The binder covers a patch of its target where the end of a helix, the loop after it and two strands lie close together. Charged side chains, mostly arginine and glutamate, sit at one side of this patch; alanine, phenylalanine and leucine make other parts of it greasy. The target is a Nudix hydrolase domain-containing protein from Pseudomonadota, and the binder is a minibinder of 70 residues. Every structure and every outcome here was computed by a model; nothing was measured in the laboratory.

Target sequence: MQDTTPLRWRPAPGIRFKVLGLHWRGAAVLAAEVPDDDGRIKGMRPLGGSVNFGETAQAAVIREFREELGIDIRTVGAADYVENLFVHHGAPGHEVIAVFEVVFPEGAYESVDRIAFHEDSGTLCHASWVDPDTLDLPGRPALYPDGLRGIIDRRRQAGGPLKGRPPVTGS

Starting binder sequence: MTPEEQDQHDRDSIRINQKFLRMLQELLDAAIAAGDAKDARQYQANLNYPKSALRRAKRSLAESQAARRQ

Backbone model:
């Protein structure tokens, strides 16, 4: 007996728990370049990654910056959260992202405009400080992920990430 | 942080920053060979922190070992 109907196998939907760290240099936030298939920068996404089993979100963002940039950051305040429910090529996606303000140790990348690093996959990436107000405009890269702009806007209204930050390059 | 935990943190820092220095040196050499002065300047500047972090981690580990020589 031949099965004449192809089986469509889909993995069970899961919730991905991720973290991001916002490091500010004035009005600009450190974000990784996200290229499209043609190599154009389609978006800018702050650094972070997945939360491992048995790990708090705060521990995860500290670990991610250590692994990716070799620095021991500190978080400032509590995280804000983004919930992203979306459909990509017919499949549902669900992410929860904890967003932290972060402080770099003294001296870290202070004279650098663009940082080269490898993400966990080994892919070479570059990050730079970008003013979010230059993103999400016609002909300009998007600010990733969706929902992050809302967090940034709320924090600016509540006294902003610049109020408690010393005027130190790269910190 | 216990002394054992601090030593492990320092060993990890050494490993991570040695890997960074290798990657950055390759990028710098490639930028120089390509005549890309802007990228070369940026990769050269990228080397500063990992070099300093490596030096600090090695010093911290050595001091920890010296303190235990009793």
């Amino acid at each position: 007996m031949q099965d004449t109907t192809p089986l469509r196998w889909r993995p069970a939907p899961g919730i991905r728990f991720k973290v991001l760290g916002l490091h500010w240099r004035g009005a600009a936030v450190l974000a990784a370049e996200v290229p499209d298939d043609d190599g154009r920068i389609k978006g800018m996404r702050p650094l972070g990654g997945s939360v491992n089993f048995g790990e708090t979100a705060q521990a995860a963002v500290i670990r991610e910056f250590r692994e990716e940039l070799g620095i021991d950051i500190r978080t400032v305040g509590a995280a804000d959260y983004v919930e992203n429910l979306f459909v990509h090529h017919g499949a549902p996606g669900h992410e929860v992202i904890a967003v932290f303000e972060v402080v770099f140790p003294e001296g870290a990348y202070e004279s650098v405009d663009r940082i080269a690093f490898h993400e966990d996959s080994g892919t070479l990436c570059h990050a730079s400080w970008v003013d979010p107000d230059t993103l999400d405009l016609p002909g300009r890269p998007a600010l990733y992920p969706d929902g992050l702009r809302g967090i940034i806007d709320r924090r600016r209204q509540a006294g902003g990430p610049l109020k408690g930050r010393p005027p130190v390059t790269g910190s | 942080m216990t002394p054992e935990e601090q030593d492990q943190h320092d060993r990890d820092s050494i490993r991570i920053n040695q890997k960074f220095l290798r990657m950055l040196q390759e990028l710098l050499d490639a930028a120089i060979a390509a005549g890309d002065a802007k990228d070369a300047r940026q990769y050269q500047a990228n080397l500063n922190y990992p070099k300093s972090a490596l030096r600090r981690a090695k010093r911290s580990l050595a001091e920890s070992q010296a303190a235990r020589r009793q």

Two binder helices made the starting contacts. On helix 1, His9 met the target's Arg66 and Asp72, Phe20 lay against Glu68 and Leu69, Met23 covered Ala116, Phe117 and His118, and Leu27 touched Leu124. On helix 2, Gln42, Tyr43, Asn46 and Tyr49 reached the strands and nearby loops. Each candidate below changed the parent, meaning the best design so far, and replaced it only if it ranked higher.

## Candidate 1: D12Q

The mutation D12Q, on helix 1 of the binder, was predicted to diminish binding, so the starting design remained the parent. Asp12 had made only slight contact with the target's Arg66, and the model gave no dependable placement for Gln12. A likely reason is charge: glutamine is neutral, whereas aspartate can attract an arginine.

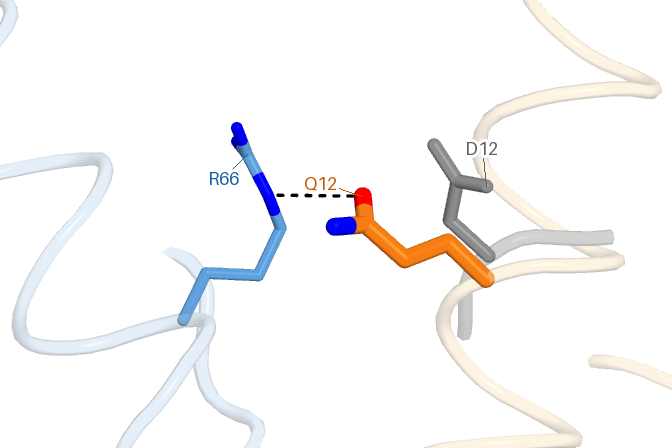
Close-up of D12Q near the target's Arg66, with the old side chain in gray, the new one in orange and the target's residue in blue. Here and below, any dashes link polar atoms that lie close in one sampled model; the discussion ignores those that don't recur across predictions.

## Candidate 2: M23Y

M23Y put an aromatic residue in the middle of helix 1. Predicted affinity decreased sharply, and the parent was kept. Met23 had rested against the target's Ala116, Phe117 and His118; the position of Tyr23 could not be modelled with confidence. The contacts do not settle the cause, though the bulkier, more rigid tyrosine may have fitted poorly in this parent.

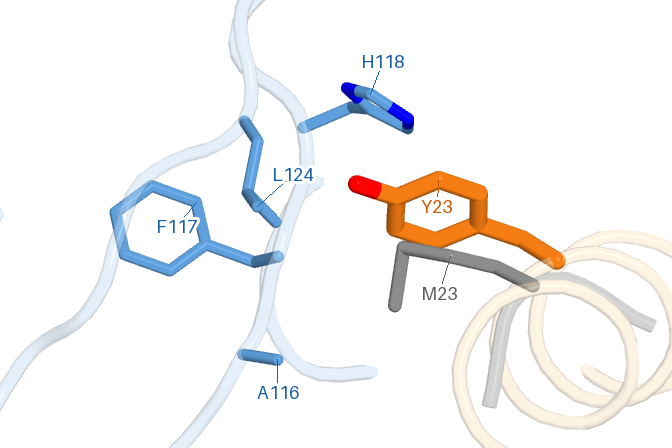
Close-up of M23Y with the target's Ala116, Phe117, His118 and Leu124.

## Candidate 3: H9L

H9L, near the start of helix 1, was far inferior by the score and was dropped. In the parent, the backbone of His9 hydrogen-bonded to the target's Arg66, while the residue also lay against Arg66 and hydrogen-bonded to Asp72. No reliable pose emerged for Leu9. Leucine's side chain cannot hydrogen-bond, which probably cost the link to Asp72.

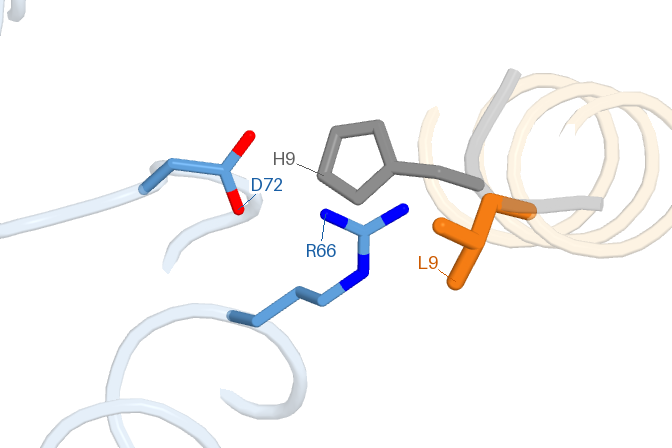
Close-up of H9L with the target's Arg66 and Asp72.

## Candidate 4: D12E

D12E returned to position 12, this time keeping the negative charge on a longer side chain. Predicted binding was essentially level with the parent, which stayed in place. Glu12 lay against the target's Arg66, where Asp12 had made only a glancing contact. The retained charge may explain why this mutation was tolerated, but the added contact brought no predicted gain.

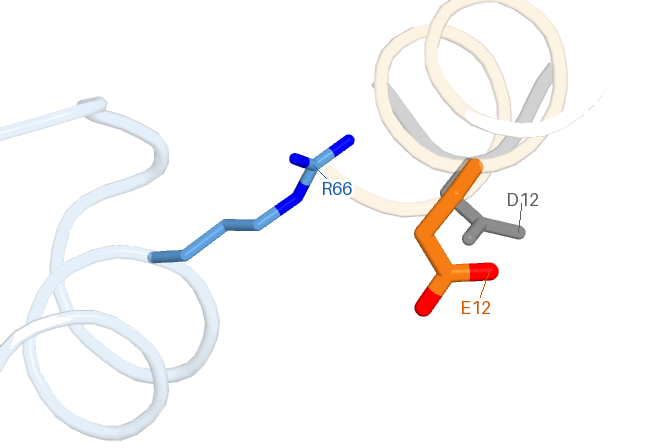
Close-up of D12E with the target's Arg66.

## Candidate 5: D12V

With D12V, the same position received a greasy, branched side chain. The modelled interaction got weaker, and the parent did not change. Asp12's slight contact with the target's Arg66 gave way to an uncertain placement for Val12. Like glutamine, valine carries no charge to attract Arg66, so the three mutations at this position fit a modest preference for an acid.

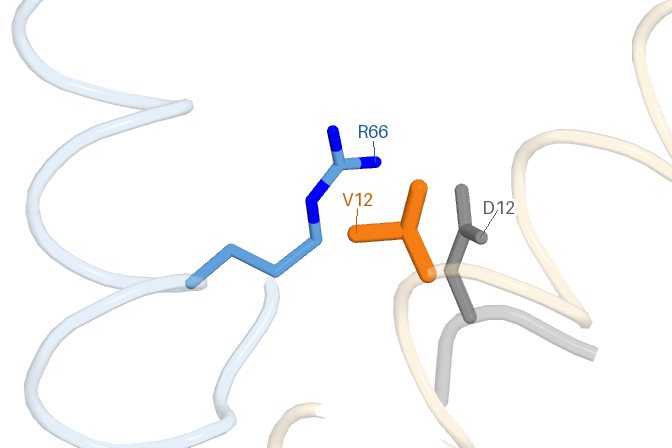
Close-up of D12V with the target's Arg66.

## Candidate 6: Y43K

Y43K replaced an aromatic residue on helix 2 with a flexible, positively charged one. Predicted binding was much weaker, and the mutation was not carried forward. Tyr43 had packed against the target's Ala116 and hydrogen-bonded to His126, but the model could not place Lys43 confidently. Lysine lacks the aromatic ring that tyrosine offered to this partly greasy spot, which may account for the loss.

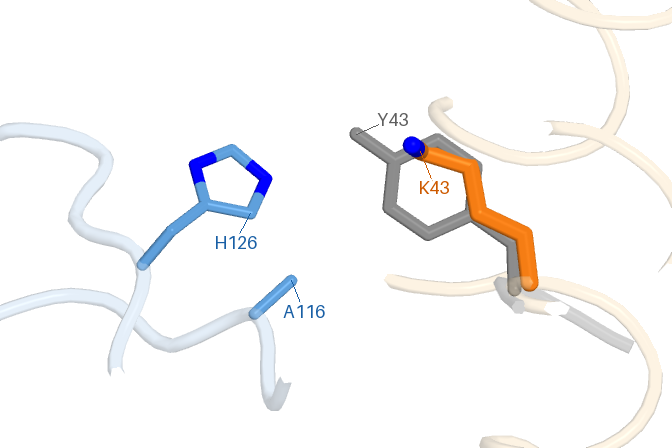
Close-up of Y43K, laid onto the earlier design's pose, with the target's Ala116 and His126.

## Candidate 7: Q42E

Q42E, also on helix 2, exchanged a neutral side chain for an acid of similar size. Predicted affinity increased, and this candidate became the new parent. The side chain of Gln42 had hydrogen-bonded to the target's backbone at Asp113 and Arg114; Glu42 instead formed a salt bridge with Arg114. The attraction between opposite charges is a plausible source of the gain.

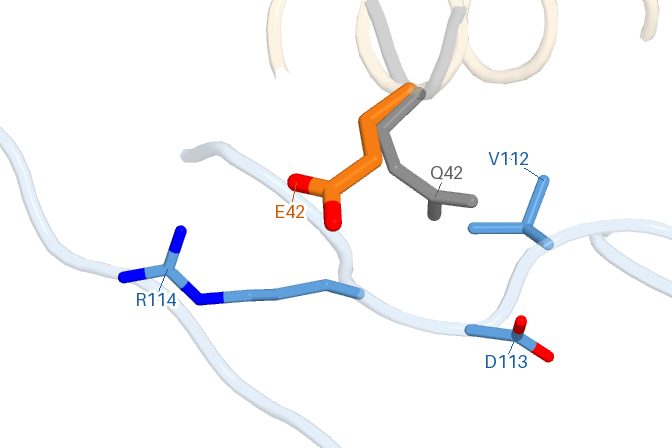
Close-up of Q42E with the target's Val112, Asp113 and Arg114.

## Candidate 8: E42K

E42K then reversed the charge at that position. It was predicted to diminish binding severely, so the parent kept Glu42. The salt bridge between Glu42 and the target's Arg114 had no confident replacement in the model. Lysine and arginine are both positive, and their repulsion probably contributed.

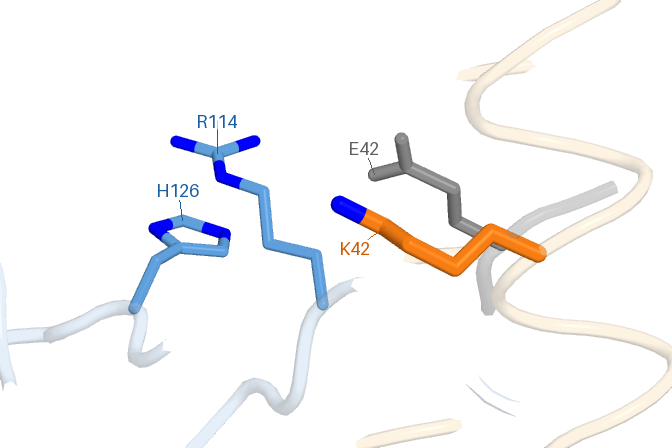
Close-up of E42K, laid onto the earlier design's pose, with the target's Arg114 and His126.

## Candidate 9: Y43M

Y43M tried a flexible, greasy side chain in place of the tyrosine on helix 2. The candidate was inferior by the score, and Tyr43 stayed. This residue had lain against the target's Ala116 and hydrogen-bonded to His126, whereas Met43 had no trustworthy pose. Methionine, like lysine, has no aromatic ring, so losing the ring could have hurt both candidates.

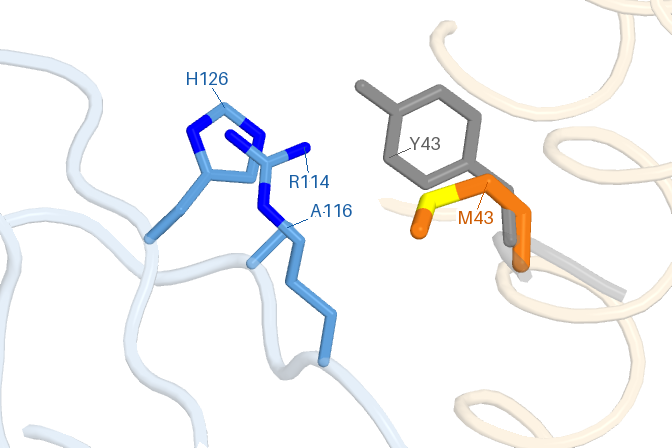
Close-up of Y43M with the target's Arg114, Ala116 and His126.

## Candidate 10: N17Q

N17Q lengthened an amide side chain on helix 1 without changing its chemistry. The modelled interaction became much stronger, and the mutation was carried forward beside Q42E. Asn17 had only grazed the target's Gly70, while the side chain of Gln17 hydrogen-bonded to the backbone there. The extra length probably gave the same polar group the reach it needed.

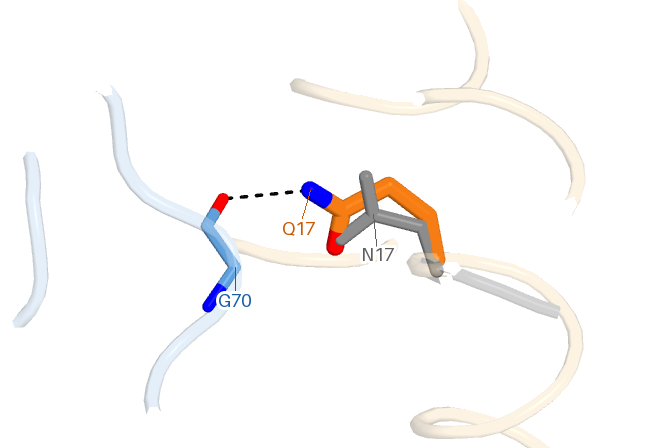
Close-up of N17Q with the target's Gly70.

## Candidate 11: E42K

E42K was tried again, now in a parent that also contained Gln17. Predicted affinity again fell steeply, leaving the parent as it was. Glu42 had packed against the target's Arg114 as well as forming a salt bridge with it, and Lys42 once more lacked a credible placement. The repeated loss fits the same inference, that two positive charges are a poor match here.

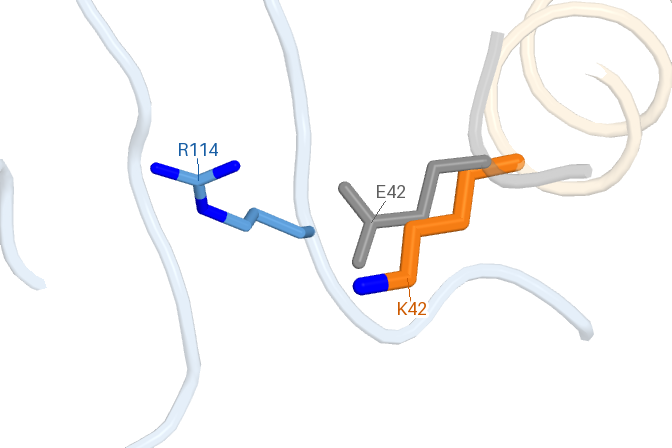
Close-up of E42K with the target's Arg114.

## Candidate 12: I16E

I16E placed a negative charge at a greasy position on helix 1. Predicted binding was far weaker, and the mutation was rejected. Ile16 had packed against the target's Arg66; Glu16 kept no lasting contact with the target. Elsewhere, the binder's Ser13 lost its hydrogen bond to Arg66, and Phe20 lost its packing against Phe117. Giving up a greasy side chain that packed well probably outweighed any attraction to the arginine.

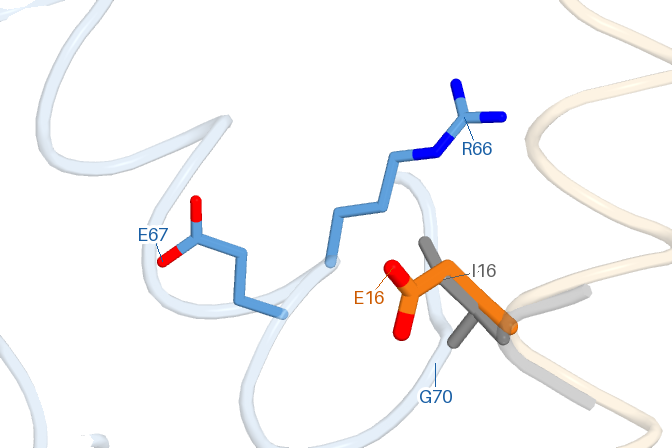
Close-up of I16E with the target's Arg66, Glu67 and Gly70.

## Candidate 13: Y49N

Y49N swapped a large aromatic residue on helix 2 for a small polar one. By the score it was about equal to the parent, which was retained. Tyr49 had covered the target's Ile71, Gly107 and Ala108, whereas Asn49 lay against Tyr109. The new contact may have made up for the lost ones, although the contacts alone cannot prove it.

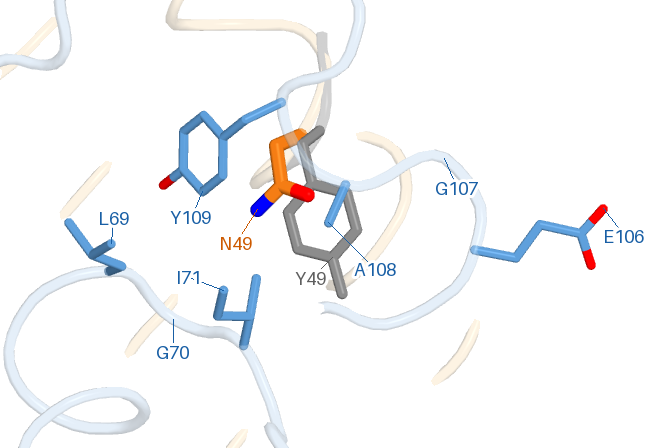
Close-up of Y49N with the target's Leu69, Gly70, Ile71, Glu106, Gly107, Ala108 and Tyr109.

## Candidate 14: F20I

F20I trimmed an aromatic residue on helix 1 to a smaller, branched one. The mutation was predicted to boost binding greatly and joined Q42E and N17Q in the parent. Phe20 had touched the target's Glu68, Leu69, Gly70 and Phe117, but Ile20 packed only against Leu69. Fewer contacts do not explain a large gain; perhaps the smaller side chain fitted with less crowding.

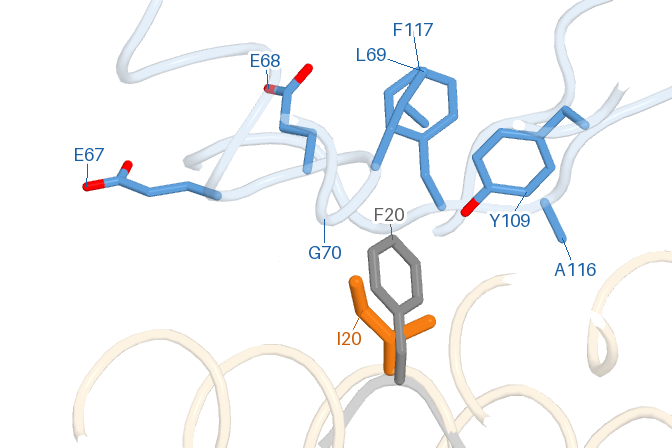
Close-up of F20I with the target's Glu67, Glu68, Leu69, Gly70, Tyr109, Ala116 and Phe117.

## Candidate 15: M23Y

M23Y was tested again, now in a parent carrying all three accepted mutations. This time predicted affinity was practically unchanged, and the parent kept Met23. Both Met23 and Tyr23 packed against the target's Phe117 and His118. The altered surroundings evidently mattered to the model, but no candidate shows which of the three mutations made tyrosine tolerable.

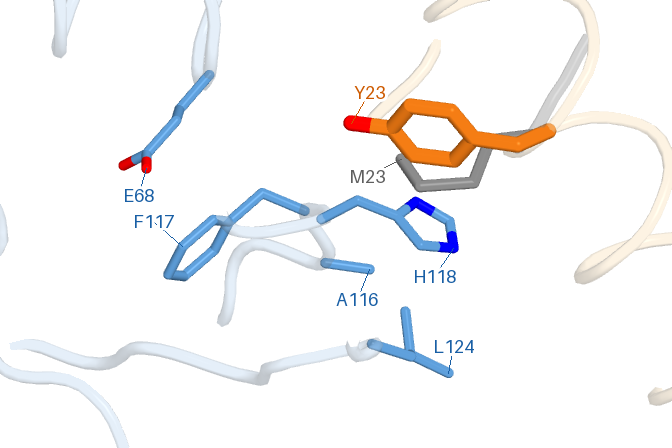
Close-up of M23Y with the target's Glu68, Ala116, Phe117, His118 and Leu124.

## The best design

The overall best was the parent carrying Q42E, N17Q and F20I. Its predicted binding was far stronger than that of the starting design, and its interface was modelled with confidence.

Final binder sequence: MTPEEQDQHDRDSIRIQQKILRMLQELLDAAIAAGDAKDAREYQANLNYPKSALRRAKRSLAESQAARRQ

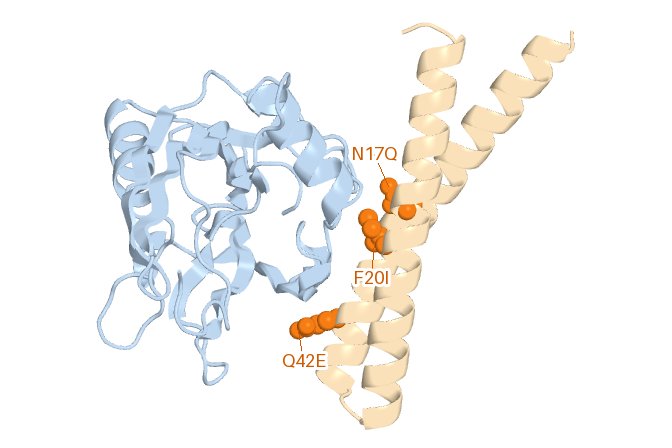
The whole final complex, with the target in pale blue, the binder in pale orange and the side chains that differ from the start as orange spheres.

## What this target wants from a binder

The predictions favor an acid at binder position 42, facing the target's Arg114; lysine there failed twice. They also favor a glutamine at 17, long enough to hydrogen-bond to the backbone of Gly70. Near Arg66, they favor keeping His9 and the greasy Ile16, with an acid at 12 as a milder preference.

On the greasier side, Tyr43 suits Ala116 and His126 better than lysine or methionine did. Isoleucine is favored over phenylalanine at 20, for reasons the contacts leave open. Position 23 accepts methionine or tyrosine in the final setting, but tyrosine did badly in the starting one. Position 49 tolerated both tyrosine and asparagine. Ser13, Leu27 and Asn46 also touch the target, but they were never varied, so their importance is untested.

The things to avoid, by these predictions, are a positive charge facing Arg114, a leucine in place of His9 and an acid in place of Ile16.